# Tuning an antibody against a PAS domain

The target is a PAS domain-containing protein from an Anaerolineae bacterium, possibly just one domain of it. The antibody Fv sits on a site where acidic helical stretches meet loops with exposed backbone.

Target sequence: MTHKADLLTSFFDNADAVMYMKDGQGHFIMVNRRAAELAGLSQEELVGKTSYDLVPKDEADRVSAVDQKVRETRAPLNFKDKLTLPSGEVTLLDHKFPVSIDGYPNAIGGIAIVISE

Starting antibody: VH: QVQLVQSGGEVKKPGASVKVSCKASGYDIADFALSWVRQAPGQGLEWMGWINQKKRQTNYEQKFQGRVTMTTDTSTGTAYMELRSLTSDDTAVYYCARNWGGLIRSNVLSAIIVWGQGTTVTVSS VL: DIQLTQSPDSLAVSLGERATINCKSSQSLLYKKRKRQLVAWYQQKPGQPPKLLIYWGKPRQSGVPDRFSGSGSGTDFTLTISSLQAEDVAVYYCQQDLKAPLTFGGGTKVDIK

Computed backbone of the complex, before any changes:
């Protein structure tokens, strides 16, 4: 692991913001420590799950629709949402954006702030 | 990889104590509740209790209250379950088992997603 | 305490056929605040620890084949194996995780007929 990669990993995992990437089918492919804490899982356990594995179907449908809009428009957007996580309700301000990465067509990323719990 | 690795099997006399260890790897043991579950030969699963180190809480099933102590050592990532005053009815496989975590309010726990391999404790005279 | 009653105690099903296991709770397992049925299903093969199949009544744990499905609400829950495979021979347990003490059903042994 390079020195730059170590610095980026430390930044990613120490941020109080939720940070993640999803593949084109909605699977988490990268999540930071904060995202895992809110999901109630380790980072390794959260990778590969979708919103349907974590929140009620109606909430997951809404999240998926917003994710799909980012993929279709290829433009970032802000999305405020209230999610019923296993640990409790949270309100997130989520900035979602398209990501271009070899091997992950239609990937998206996100940075979210918890604005109420 | 998230794993729970337990100490080896033990043979004990009635009246003795046993202390089973459970080493966690791939996560911080303090961040999740850890249950202990046992299974007597040919029988079903019996929950013994749980510990949540982050919230400094334990909850023991009534039949074990007073005989069991569950602890964690966060510096080594190891949990312990000690069962005292053993009888032949305590012969079983003992599992440590990590619950789906997060903000555990009071005594609500989620499903067990990681199990240790089990530790056989045999109590015979 | 919440008691779970599984039925049947044992079940023999032809390879490729459907196996259905029932779990009845003495109390509702719906946790309204979190919109979840707090019931889980485990598979246990001889000499192995249990393995999580289904949590919150319906979602499958990672790596669990699509032939396993959970359904039900309130007090009545079902685990279904849509097309039984040889590797599915095991004992299956339901578990409530609504209230301590956490309790398990008595188990259902599934064999190939």
């Amino acid at each position: 692991m390079t020195h730059k990669a170590d610095l980026l990993t430390s930044f990613f995992d120490n941020a109080d913001a939720v940070m993640y990437m999803k593949d084109g089918q909605g699977h988490f492919i990268m999540v930071n420590r904060r995202a895992a804490e809110l999901a109630g899982l380790s980072q390794e356990e959260l990778v590969g799950k979708t919103s349907y594995d974590l929140v009620p179907k109606d909430e997951a449908d809404r999240v998926s629709a917003v994710d799909q809009k980012v993929r279709e428009t290829r433009a970032p957007l802000n999305f405020k949402d209230k999610l019923t996580l296993p640990s409790g309700e949270v309100t997130l301000l989520d900035h979602k954006f398209p990501v271009s990465i070899d091997g992950y067509p239609n990937a998206i990323g996100g940075i979210a702030i918890v604005i109420s719990e | 990889q998230v794993q729970l690795v337990q100490s080896g099997g033990e043979v004990k006399k009635p009246g003795a104590s046993v202390k089973v260890s459970c080493k966690a790897s791939g996560y911080d043991i303090a961040d999740f509740a850890l249950s202990w579950v046992r299974q007597a030969p040919g029988q079903g699963l019996e929950w013994m209790g749980w510990i949540n180190q982050k919230k400094r809480q334990t909850n023991y099933e009534q039949k074990f209250q007073g005989r069991v102590t569950m602890t964690t050592d966060t510096s080594t990532g190891t949990a312990y379950m000690e069962l005292r005053s053993l009888t032949s009815d305590d012969t079983a496989v003992y599992y440590c088992a990590r619950n789906w975590g997060g903000l555990i309010r009071s005594n609500v726990l989620s499903a067990i997603i990681v199990w240790g391999q089990g530790t056989t404790v045999t109590v015979s005279s | 305490d919440i008691q779970l009653t599984q039925s049947p105690d044992s079940l023999a099903v032809s390879l490729g056929e459907r196996a259905t296991i029932n779990c009845k709770s003495s109390q509702s397992l719906l946790y309204k605040k979190r919109k979840r049925q707090l019931v889980a299903w485990y598979q246990q093969k001889p000499g192995q620890p249990p393995k999580l199949l289904i949590y919150w009544g319906k979602p499958r744990q990672s790596g669990v084949p699509d032939r396993f499905s959970g359904s039900g609400s309130g007090t009545d829950f079902t685990l279904t194996i849509s097309s039984l495979q040889a590797e599915d021979v095991a004992v299956y347990y339901c578990q409530q995780d609504l209230k301590a003490p956490l309790t398990f059903g008595g188990g259902t042994k599934v064999d190939i007929k």

Every structure and outcome here is computed, and none comes from a binding experiment. Antibody residues carry H: (heavy) or L: (light) and are numbered sequentially along each chain; target residues have no prefix.

At the start, H:F32 and H:W100 rest against G40 and L41, while H:R98 pairs with E45. The light chain covers the region around L54, E59 and P86. Each round mutates the best design so far, the baseline.

## Round 1: H:I104→K and H:R105→K

In CDR-H3, H:I104 has no stable target contact and H:R105 only grazes S87. The pair is expected to enhance affinity and becomes the baseline.

H:K105 lies against E117 and hydrogen-bonds to its backbone, while H:K104 finds no partner. Elsewhere, L:S62 gains a hydrogen bond to K49 and L:R34 packs against P86, though H:D31 loses its salt bridge to R33. Extra positive charge may suit this acidic surface, but neither mutation is tested alone.

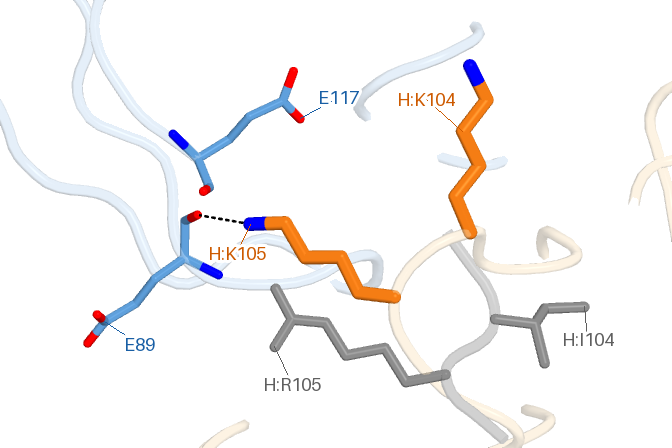
H:I104→K and H:R105→K near E89 and E117, with the old binder overlaid on the new pose, old side chains gray, new ones orange and target residues blue. Here and below, any dashes link polar atoms that lie close in one sampled model; only those that persist from model to model count as bonds in the text.

## Round 2: H:G26→N and H:G101→D

H:G26 in CDR-H1 brushes S42, and H:G101 in CDR-H3 shares a backbone hydrogen bond with G40. This variant is expected to be a much weaker binder.

H:N26 merely skims E44, and the G40 bond disappears, along with some light-chain packing on P86. Replacing a flexible glycine may distort CDR-H3.

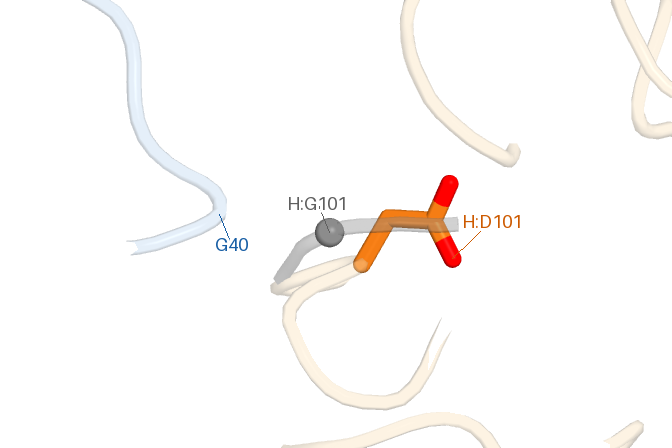
H:G101→D beside G40.

## Round 3: H:K105→L and L:K35→T

H:K105 contacts E117, while L:K35 in CDR-L1 leans on P56 and forms a salt bridge with E59. Replacing both is expected to reduce affinity.

H:L105 loses E117, and L:T35 scarcely reaches P56. L:R34 takes over E59 but gives up P86 and S87. Neutral side chains probably cannot replace the lysines' polar contacts.

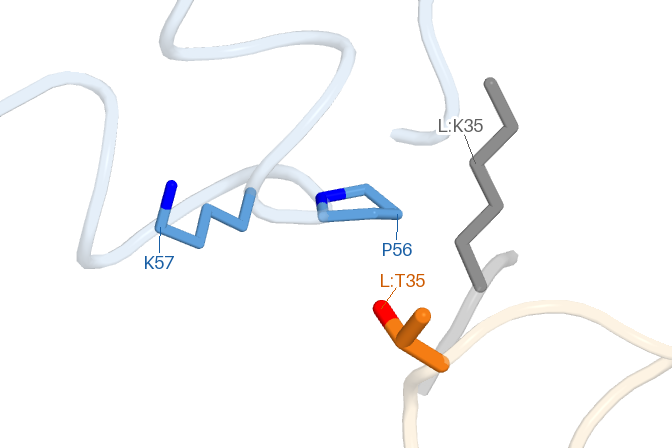
L:K35→T near P56 and K57, with the old binder overlaid on the new pose.

## Round 4: L:P59→N

L:P59, in CDR-L2, makes no lasting contact with the target. The mutant is expected to be a stronger binder and is carried forward.

L:N59 hydrogen-bonds to the backbone of Y52. Unlike proline, asparagine can donate hydrogen bonds, which likely explains the gain.

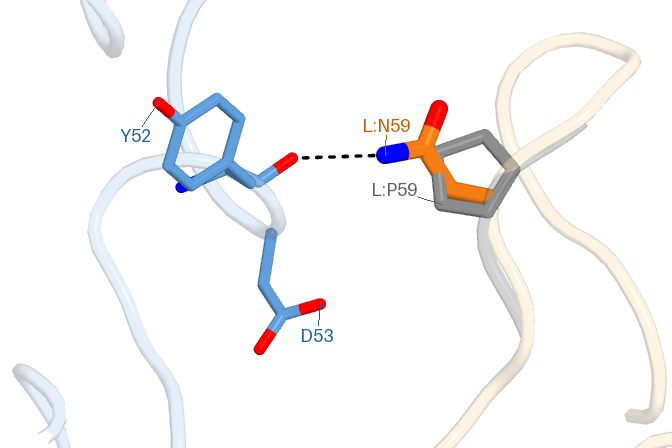
L:P59→N beside Y52 and D53.

## Round 5: H:I113→S and L:S62→D

H:I113 in CDR-H3 rests against E45, and L:S62 in CDR-L2 hydrogen-bonds to K49. These mutations are expected to reduce affinity sharply.

The antibody can no longer be placed reliably, so its new contacts are unknown. Lost packing or added negative charge near an acidic site could be responsible.

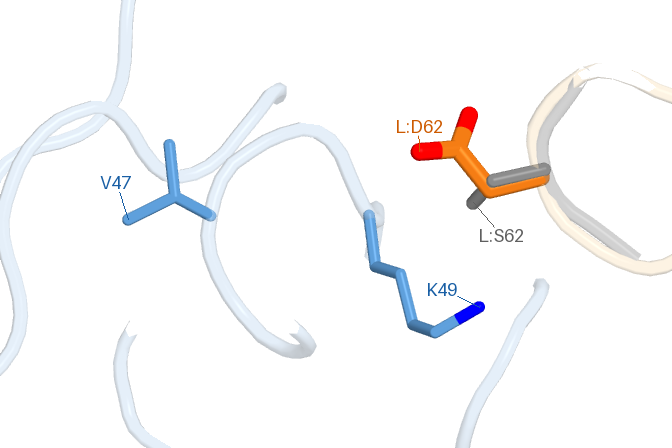
L:S62→D near V47 and K49, with the variant overlaid on the earlier pose.

## Round 6: H:F32→P and H:G101→R

H:F32 in CDR-H1 covers G40 and L41, beside the backbone bond from H:G101 to G40. A far weaker binder is expected.

Again, no trustworthy pose emerges. Proline removes an aromatic surface and arginine replaces a flexible glycine, so either might upset the fit around G40.

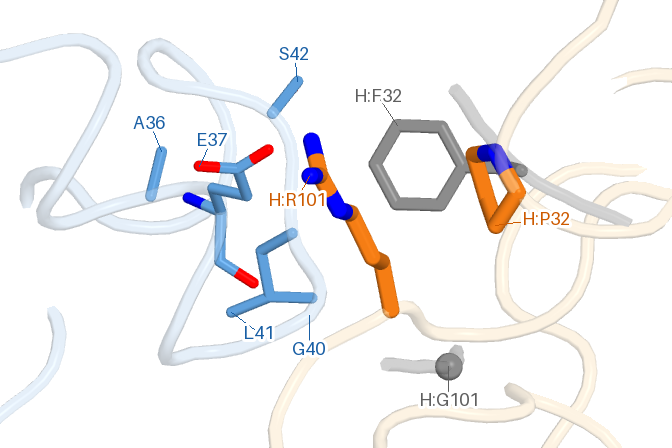
H:F32→P and H:G101→R near G40, L41 and S42, with the variant overlaid on the earlier pose.

## Round 7: H:G26→A and L:Y55→F

H:G26 lightly touches S42, while framework residue L:Y55 hydrogen-bonds to the D53 backbone. Together, the mutations are expected to reduce affinity greatly.

H:A26 grazes E44, and L:F55, lacking the hydroxyl, loses the bond to D53. That is a plausible cause, although position H:26 may also need glycine.

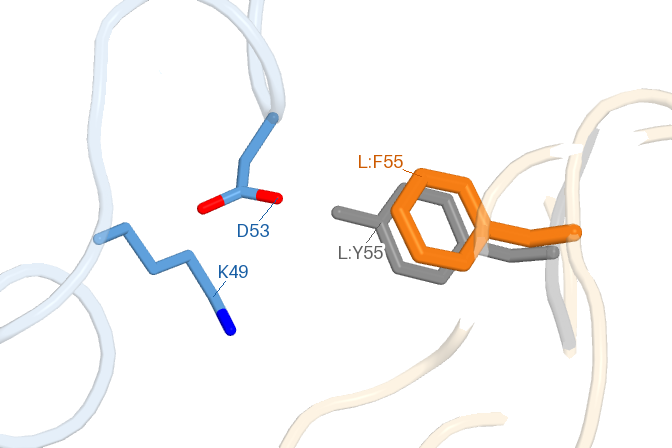
L:Y55→F beside K49 and D53.

## Round 8: H:L103→F and L:K35→R

H:L103 in CDR-H3 just reaches E37, and L:K35 contacts P56 and E59. The combination is expected to enhance affinity, so both mutations join the baseline.

L:R35 keeps both contacts and adds a salt bridge to D58, probably because its broad guanidinium group can span neighboring acids. H:F103 brushes S87, and H:V2 gains packing against E44. Either mutation could contribute.

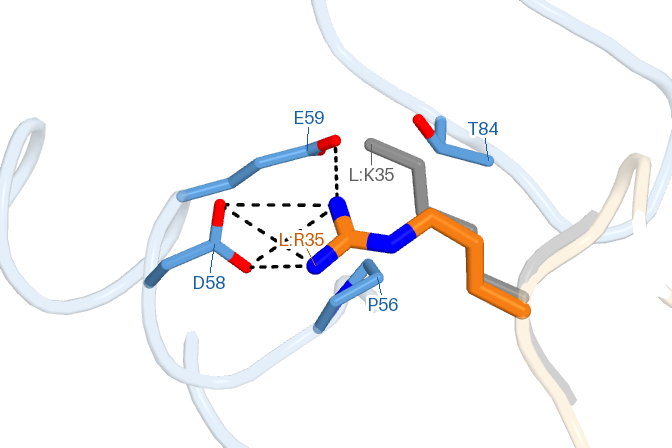
L:K35→R with P56, D58, E59 and T84.

## Round 9: H:F103→V

H:F103 has only a glancing contact with S87. Valine here is expected to make a weaker binder.

H:V103 has no steady partner, and H:V2 loses its E44 packing, though H:W100 gains P86. The larger ring may help shape the loop; direct contacts explain little.

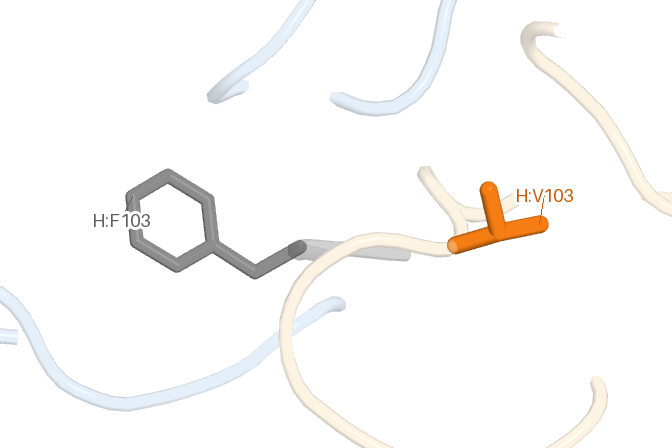
H:F103→V, with the old binder overlaid on the new pose and no target residue close enough to draw.

## Round 10: H:G102→R and L:R34→M

H:G102 in CDR-H3 skims S87, while L:R34 in CDR-L1 hydrogen-bonds to the P86 backbone and lies against G88. Changing both is expected to reduce affinity.

H:R102 finds no stable contact. L:M34 packs against T84 and G88 but cannot donate the hydrogen bond, and L:R36 slips off P86. A looser fit on this target loop may contribute.

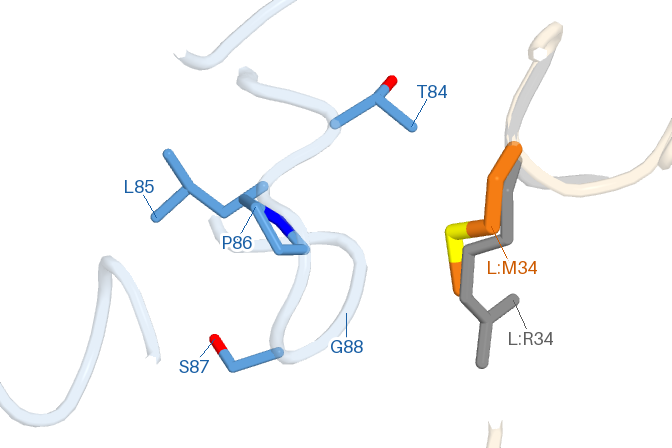
L:R34→M beside the stretch from T84 to G88.

## Round 11: H:G101→W

H:G101 meets G40 backbone to backbone. With tryptophan, the antibody is expected to be a weaker binder.

The bond survives and the ring adds packing on P86 and S87, while H:V2 loses its E44 packing. The contacts do not readily explain the result; backbone strain may outweigh the additions.

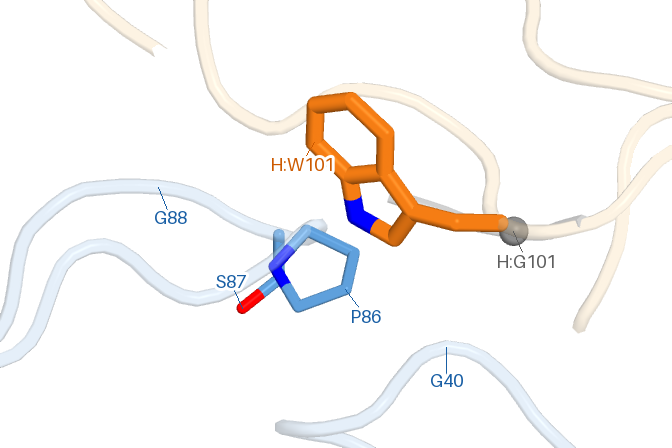
H:G101→W with G40, P86, S87 and G88.

## Round 12: H:G102→R

H:G102, which barely reaches S87, now changes alone. The mutation is expected to reduce affinity.

H:R102 settles against S87, so lost contacts are no explanation. The loop may prefer glycine's flexibility, which could also account for round 10.

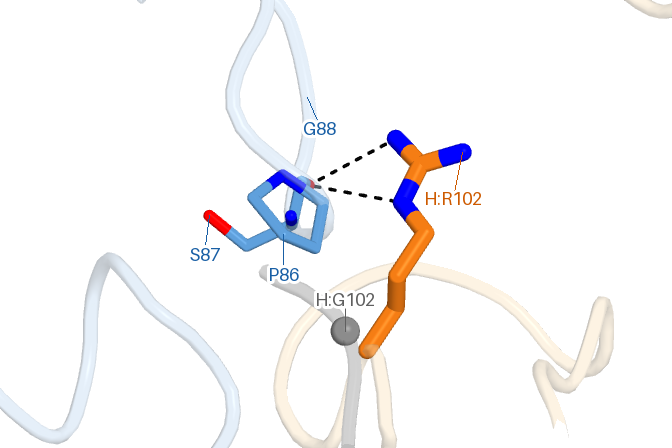
H:G102→R beside P86, S87 and G88.

## Round 13: H:G101→A

This mutation adds a methyl group to H:G101, the backbone partner of G40. It is expected to reduce affinity substantially.

The G40 bond is lost, and H:W100 gains packing on P86 as L:R36 loses it. Since tryptophan costs less than alanine, backbone geometry seems a likelier cause than bulk.

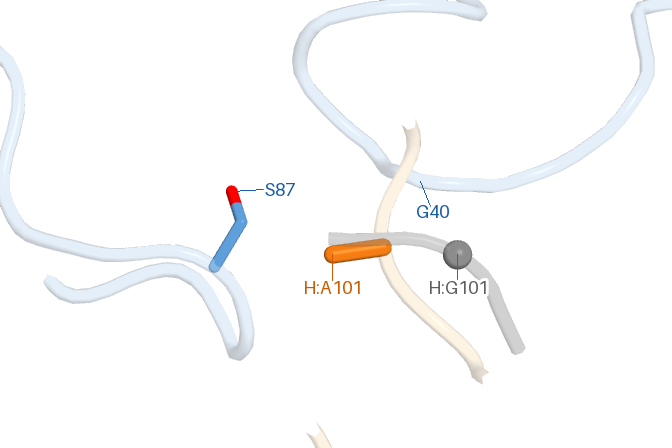
H:G101→A near G40 and S87.

## Round 14: H:L34→I and H:G101→W

H:L34 in CDR-H1 has no consistent target contact, and H:G101 bonds to G40. The double mutant is expected to be a much weaker binder.

H:I34 gains no contact, and H:W101 retains the backbone bond. The predicted loss exceeds that of tryptophan alone, so isoleucine may disturb the antibody's internal packing.

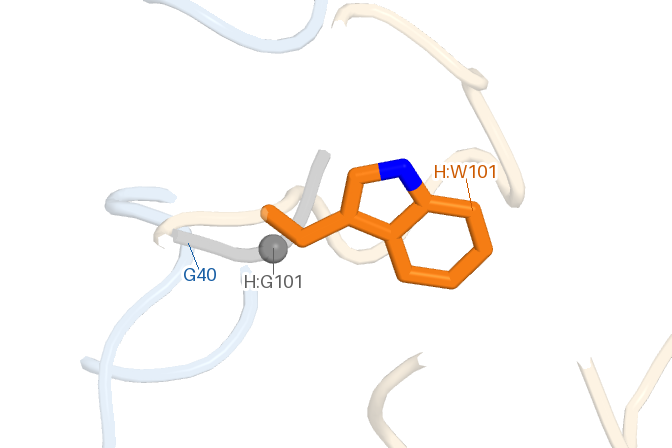
H:G101→W beside G40.

## Round 15: H:G101→W and L:R34→M

H:G101 and L:R34 hydrogen-bond to the backbones of G40 and P86, respectively. A large reduction in affinity is expected.

Both bonds vanish: H:W101 only grazes G40 and P86, and L:M34 rests on T84. Compared with round 11, this suggests that L:R34 helps hold the interface together when CDR-H3 is perturbed.

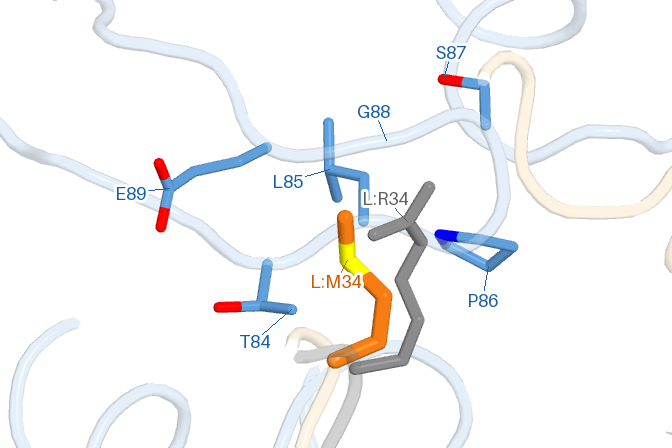
L:R34→M beside the stretch from T84 to E89.

## Round 16: L:Y55→R

L:Y55 donates a hydrogen bond to the D53 backbone. Arginine is expected to give a far weaker binder.

L:R55 keeps that bond and even adds a salt bridge to D53, but L:W56 loses L54 and L:Q61 loses K49. The tyrosine ring probably supports these neighboring contacts.

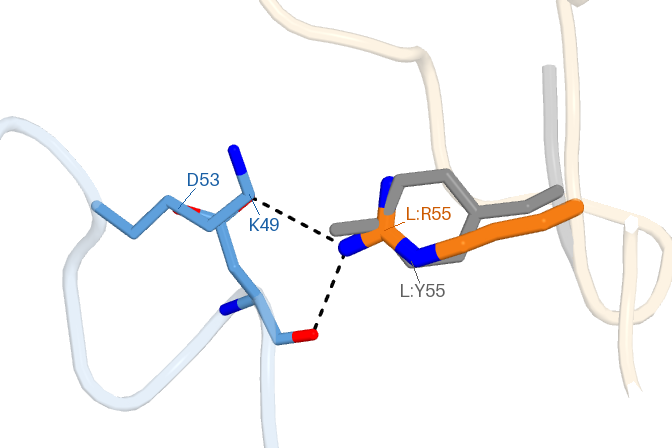
L:Y55→R beside K49 and D53.

## The final design

The best design carries H:L103→F, H:I104→K, H:R105→K, L:K35→R and L:P59→N. It is expected to be a much stronger binder than the starting antibody, and its interface is confidently predicted.

Final antibody: VH: QVQLVQSGGEVKKPGASVKVSCKASGYDIADFALSWVRQAPGQGLEWMGWINQKKRQTNYEQKFQGRVTMTTDTSTGTAYMELRSLTSDDTAVYYCARNWGGFKKSNVLSAIIVWGQGTTVTVSS VL: DIQLTQSPDSLAVSLGERATINCKSSQSLLYKKRRRQLVAWYQQKPGQPPKLLIYWGKNRQSGVPDRFSGSGSGTDFTLTISSLQAEDVAVYYCQQDLKAPLTFGGGTKVDIK

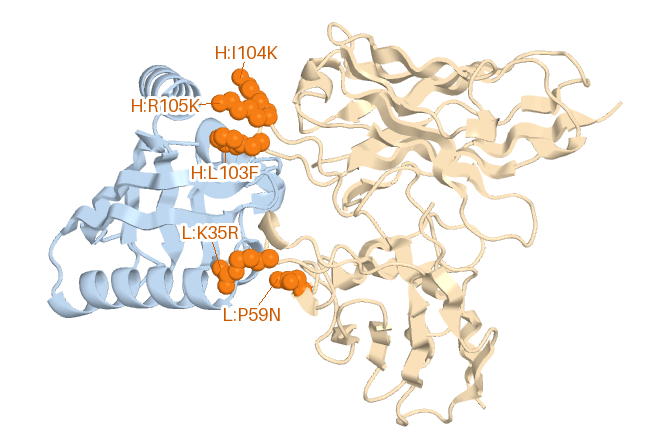
The final complex, with the target pale blue, the binder pale orange and side chains that differ from the start as orange spheres.

## What this target wants

The predictions favor positive side chains facing the acidic helices: H:R98 at E45, and L:R35 at D58 and E59. Aromatic residues supply much of the packing, with H:F32 and H:W100 over G40 and L41, and L:W56 against L54 and P86.

They also favor hydrogen bonds to exposed target backbone, from L:N59 to Y52, L:Y55 to D53, L:R34 to P86, and L:R36 to L54 and T84. Neutral, polar L:Q61 and L:S62 meet K49. In CDR-H3, the preference is for glycine at H:101 and H:102, and phenylalanine over valine at H:103.

The predictions argue against replacing those glycines or L:Y55 and, less certainly, against adding acidic residues. A new contact is worth little here if it strains a loop or displaces its neighbors.